Student: The target is the bacterial addiction module toxin RelE.

Target sequence: MWSIRIHRLIFEEDFKNIPFVQQKHILSVIQKKLSVDPRAYGKPLTGPFVGYWRLRVEDYRVIYRIIQDRVIVSVIKVGIRKDDKVYQELFARLRKL

Starting minibinder: SESDWYDSTNRKQEGEALFYMLLVNHGAGILTKEEFIAHLKEIAAKYANMKEKAEALAKKAEGMSEEEYKEFAKETKKELEQ

This is the structural model for those sequences.
């Protein structure tokens, strides 16, 4: 069973233009899937984002990192799939962590 | 820093994260008073650890004029930014 932690910037920045009902749904899917098996439900990213993973929730992408030795999933970004926007914004998010 | 993260591993932590998330939406000024109250009551009904806090806040908002509610949202935003 994995501990889930969610960065406050997801609530303050990423969710800003997402209706609250959808925010609740995204949070619920994160808790239900990533706490059970973060490697089974997501896929690893490649290239400049090696070490990060993504989970699909409808048209949204949830970017996270698996911290194996602490049994923690750190959720760091949520974004829309369209035009790979979530990946374009990921470096800026990482600098804020 | 540890203060930058919200735990969402179990039912209690899920309730805490949802309550925080609702406050962020409230402070952004995108929820009507009625919507804010409705979401608080839903959290209170679903998350026992948040029931007292969410009900108290819903009761407080029910007593507000529209002008007081808008000022409350601005104040909440300032508090979240600290």
């Amino acid at each position: 069973m994995w501990s889930i932690r969610i960065h406050r910037l997801i609530f303050e920045e990423d969710f800003k233009n997402i209706p609250f009902v959808q925010q609740k749904h995204i949070l619920s899917v994160i808790q239900k899937k990533l706490s059970v098996d973060p490697r089974a439900y997501g896929k690893p990213l490649t290239g400049p984002f090696v070490g990060y993973w993504r989970l699909r929730v409808e048209d949204y992408r949830v970017i996270y990192r698996i911290i194996q030795d602490r049994v923690i999933v750190s959720v760091i970004k949520v974004g829309i799939r369209k035009d790979d926007k979530v990946y374009q914004e990921l470096f800026a998010r990482l600098r804020k962590l | 820093s540890e203060s930058d993260w919200y735990d969402s591993t179990n039912r209690k932590q899920e309730g805490e994260a949802l309550f925080y998330m609702l406050l962020v939406n409230h402070g952004a000024g995108i929820l009507t008073k009625e919507e804010f109250i409705a979401h608080l009551k839903e959290i209170a009904a679903k998350y026992a650890n948040m029931k007292e806090k969410a009900e108290a806040l819903a009761k407080k908002a029910e007593g507000m004029s529209e002008e007081e509610y808008k000022e409350f949202a601005k104040e909440t935003k300032k508090e979240l930014e600290q």

Tutor: All the structures and outcomes here are computed predictions, with no binding measurements behind them.

Student: What's the verdict on L22I in the binder?

Tutor: Unfavourable, with much weaker predicted binding. L22, in the binder's first helix, rests against target F20. Isoleucine is equally hydrophobic but branches nearer the backbone, which may spoil the fit. The mutant can't be placed reliably, so the starting design remains the parent.

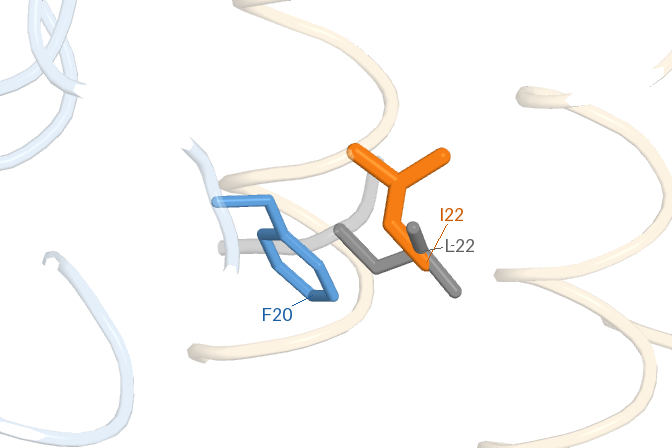
L22I beside target F20, with the old side chain gray, the new one orange and target residues blue. Each close-up shows one of several predicted models, with close polar atoms joined by dashes; a bond that most other predictions lack is treated as absent in the text.

Student: If Y20M were made, would you call the result a stronger or weaker binder?

Tutor: Weaker, by prediction. Binder Y20, on the same helix, contacts target F11 and hydrogen-bonds to target E12. Methionine has neither ring nor hydroxyl, a plausible cause, though its placement is uncertain.

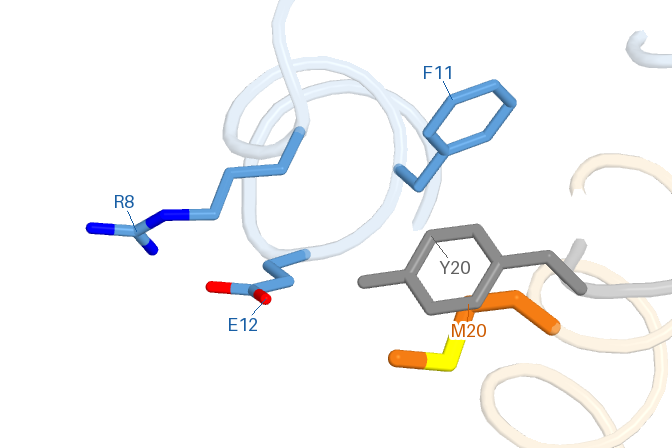
Y20M with target R8, F11 and E12.

Student: So if I introduce S8L, does binding go down?

Tutor: No, predicted binding goes up sharply. This loop serine touches target I6 and makes a backbone hydrogen bond with target I4. Leucine keeps both and also nestles against the target's I4, L27 and Q31, probably covering a largely hydrophobic patch that serine leaves open. This mutant becomes the parent.

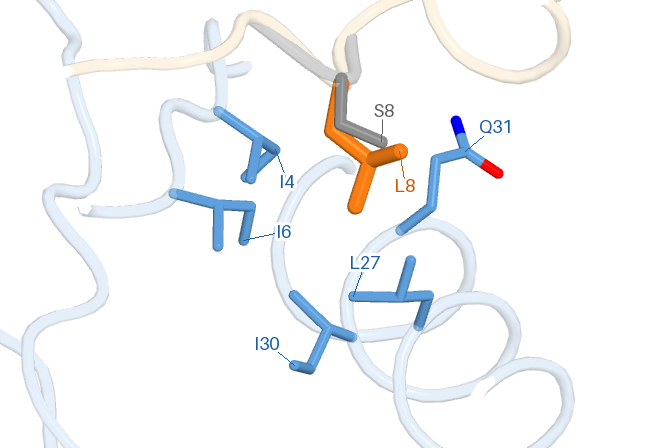
S8L with target I4, I6, L27, I30 and Q31.

Student: How would Y6F change the binder's engagement with the target?

Tutor: It leaves modelled engagement about the same. In the binder's strand, either residue pairs with the backbone of target I6 and lies against target R8 and F11. The hydroxyl seems dispensable, but the parent keeps Y6.

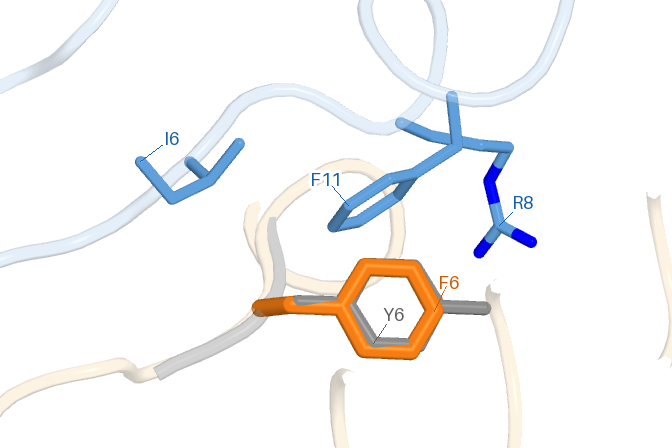
Y6F with target I6, R8 and F11.

Student: What's the verdict on M21Y?

Tutor: Unfavourable, with far weaker binding expected. From the first helix, M21 reaches among the target's F11, F15, F20, Q23, K24 and L27. A flexible chain may fit there where a rigid ring cannot, though there is no dependable mutant structure to check.

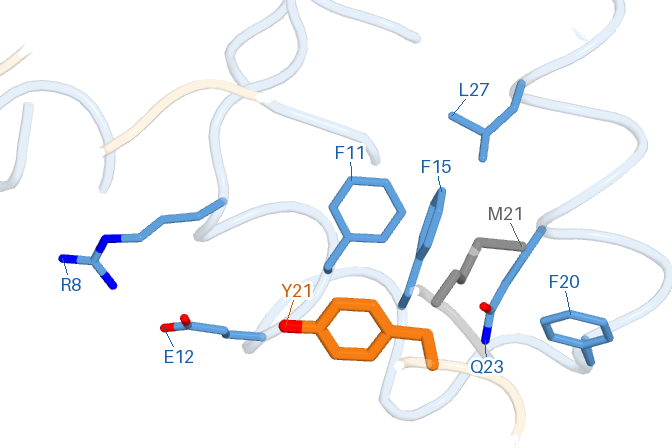
M21Y with surrounding target residues, including F11, F15, F20 and L27.

Student: Would T9Y make a stronger or weaker binder?

Tutor: Weaker, in the prediction. The binder's loop residue T9 touches target S3 and hydrogen-bonds to the target's I4 backbone, while its own backbone bonds to target Q31. Tyrosine retains only the S3 contact, and binder L8 loses target L27, suggesting that the ring unsettles the loop.

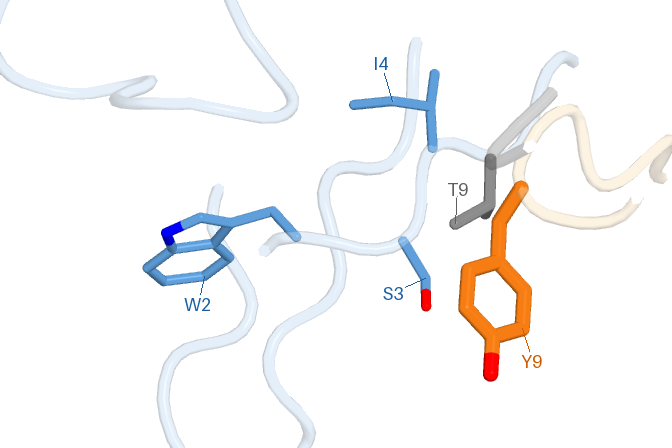
T9Y with target W2, S3 and I4.

Student: If I introduce A17L, does binding go down?

Tutor: Yes, predicted binding drops. A17, in the first helix, only grazes target F11. Leucine makes fuller contact, but binder Y6 loses its hold on target R8 and F11, so the added bulk may displace a useful neighbour.

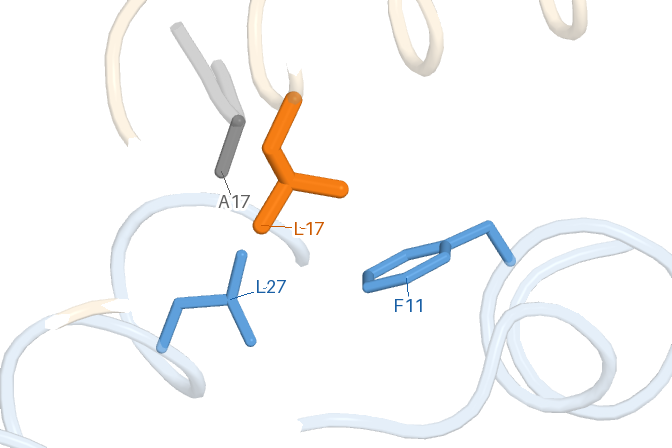
A17L with target F11 and L27.

Student: How would L22Y change engagement?

Tutor: It greatly weakens modelled engagement. Tyrosine still meets target F20, now joined by binder L31, while binder L8 loses target L27. Those shifts don't readily explain so large a drop.

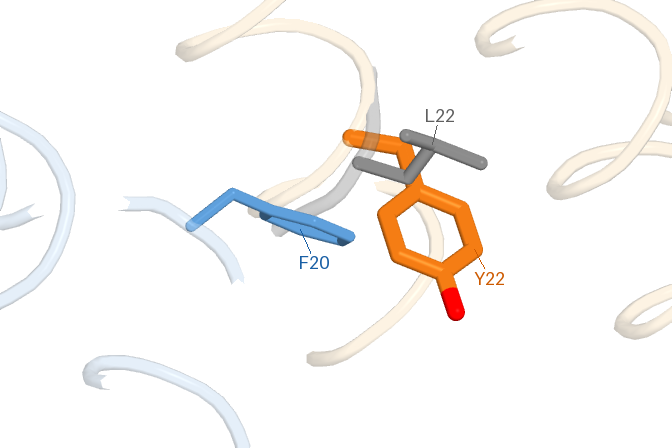
L22Y beside target F20.

Student: What's the verdict on L8T?

Tutor: Unfavourable, with weaker computed binding. Threonine preserves the backbone bond to target I4 but gives up leucine's packing against target I4, I6, L27 and Q31. Like serine, it is probably too short and polar for this patch.

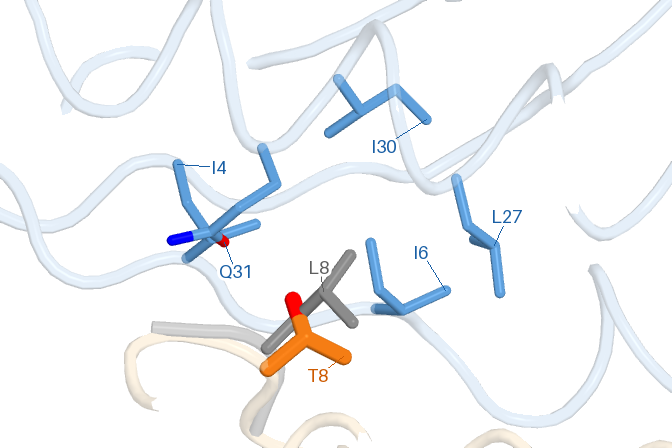
L8T with target I4, I6, L27, I30 and Q31.

Student: If L22W were made, would the binder be stronger or weaker?

Tutor: Much weaker, the prediction says. Tryptophan may be too bulky for leucine's place beside target F20, but the complex is too uncertain to show its contacts.

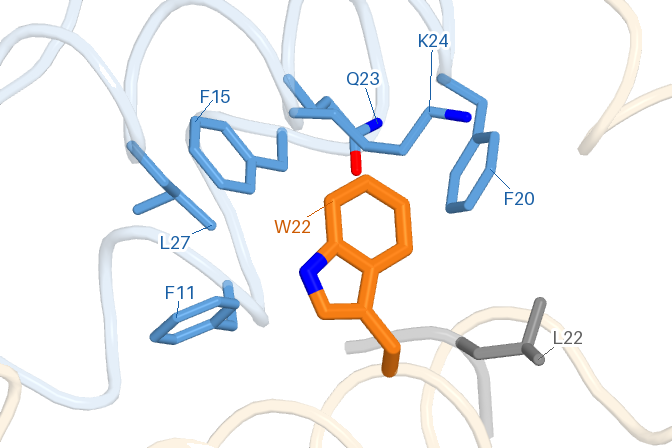
L22W with target F20 and neighbours including Q23 and K24.

Student: So if I introduce L22R, does binding go down?

Tutor: Yes, it is predicted to drop steeply. Arginine still touches target F20, but binder L8 loses its packing with target I4 and L27, and binder T9 its hydrogen bond to I4. Since isoleucine, tyrosine and tryptophan also fare badly, leucine's particular shape may help seat the binder.

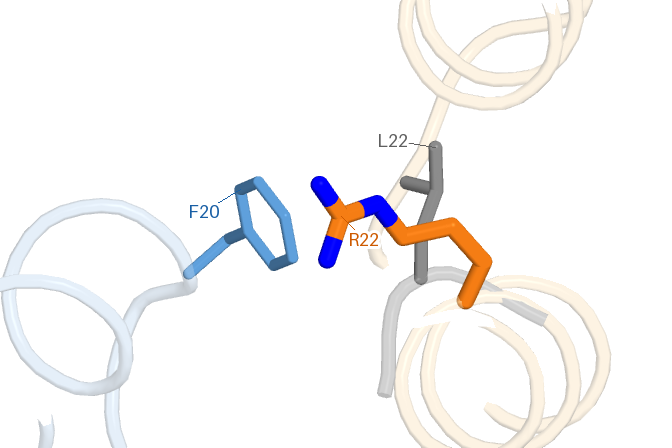
L22R beside target F20.

Student: How would L8K change the binder's engagement?

Tutor: It weakens predicted engagement severely. No trustworthy arrangement emerges, but lysine would bring a charge to leucine's spot among target I4, I6 and L27. Length apparently isn't enough without hydrophobic character.

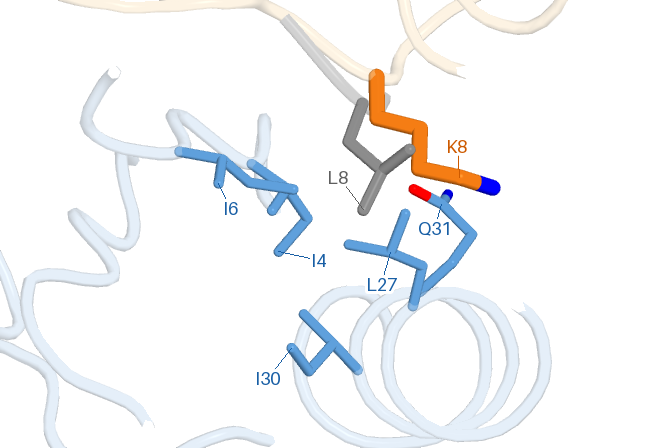
L8K with target I4, I6, L27, I30 and Q31.

Student: What's the verdict on A17V?

Tutor: Unfavourable, with far weaker modelled binding. Valine presses on target F11 more than alanine does, while binder M21 loses target K24. As with A17L, the backbone hydrogen bond to target Q31 moves from binder T9 to L8. Both results suggest crowding, and valine's poor fit in helices may add to the cost.

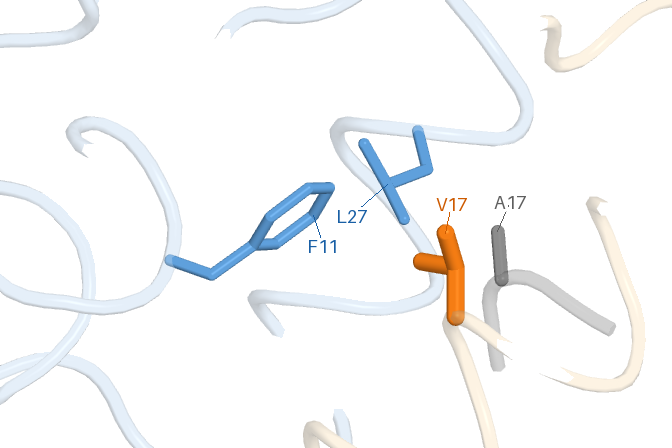
A17V with target F11 and L27.

Student: Would you call E14Y a stronger or weaker binder?

Tutor: Stronger, as predicted. E14, in the first helix, has no lasting contact with the target. Tyrosine hydrogen-bonds to the backbone of target S28 and leans on target Q31, plausibly adding an anchor. Other contacts shift too: binder A17 settles against target F11, and binder T9 trades its hydrogen bond to target I4 for packing. This mutant, still carrying S8L, becomes the parent.

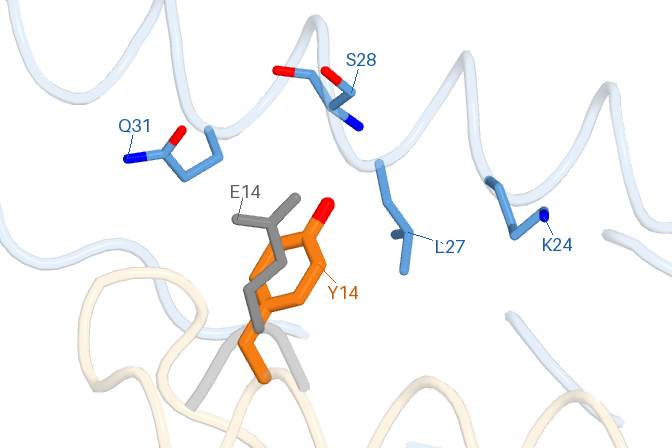
E14Y with target K24, L27, S28 and Q31.

Student: If I introduce M21E, does binding go down?

Tutor: Yes, computed binding falls a long way. Glutamate keeps target F11 and F20 but loses F15, Q23, K24 and L27, and binder L18 also parts from target K24. Burying a carboxylate in this mostly hydrophobic pocket is probably costly.

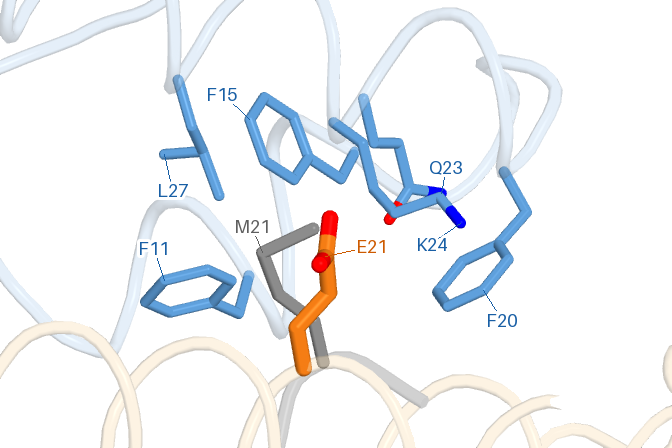
M21E with target F11, F15, F20, Q23, K24 and L27.

Student: How would V24A change engagement with the target?

Tutor: It is expected to weaken engagement greatly. V24, in the first helix, sits against target E12, whereas alanine makes no consistent contact. Farther off, binder L8 loses target Q31 and binder Y14 its bond to target S28, so valine may help set the helix's position.

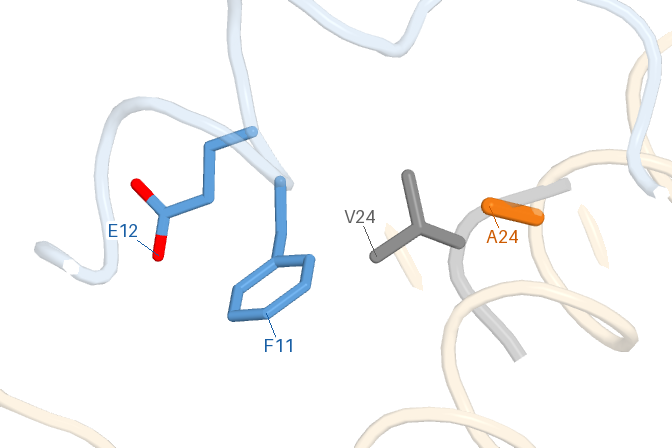
V24A with target F11 and E12.

Student: Which design comes out best overall?

Tutor: S8L/E14Y, which has a confidently modelled interface and is predicted to bind far better than the start.

Its sequence: SESDWYDLTNRKQYGEALFYMLLVNHGAGILTKEEFIAHLKEIAAKYANMKEKAEALAKKAEGMSEEEYKEFAKETKKELEQ

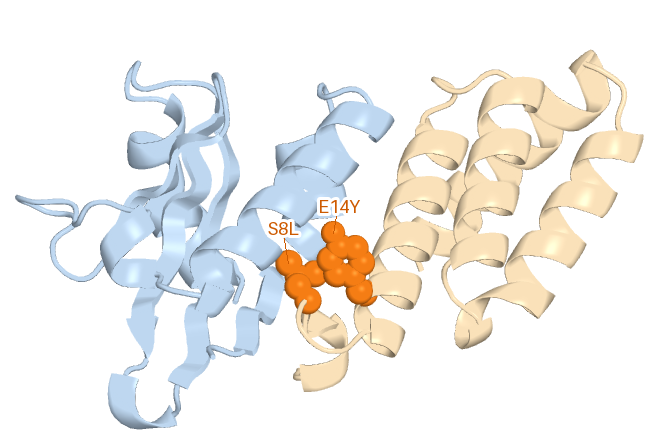
The whole S8L/E14Y complex, with the target pale blue, the binder pale orange and the mutated side chains as orange spheres.

Student: So what does this target want from a binder?

Tutor: The predictions favour backbone pairing from binder D4, Y6 and L8 to target R8, I6 and I4, respectively. Along that stretch of the binder, position 6 accepts tyrosine or phenylalanine, position 8 prefers hydrophobic leucine to short polar or charged residues, and position 9 prefers threonine to a large ring.

On the binder's helix, they favour flexible, nonpolar M21 among the target's phenylalanines, L22 against target F20, and V24 against target E12. Tyrosines at binder positions 14 and 20 combine packing with hydrogen bonds, while position 17 does best as small alanine. They argue against charge at 8 or 21, extra bulk at 17, 21 or 22, and trimming 24. At 22, even swapping leucine for its isomer carries a large predicted cost.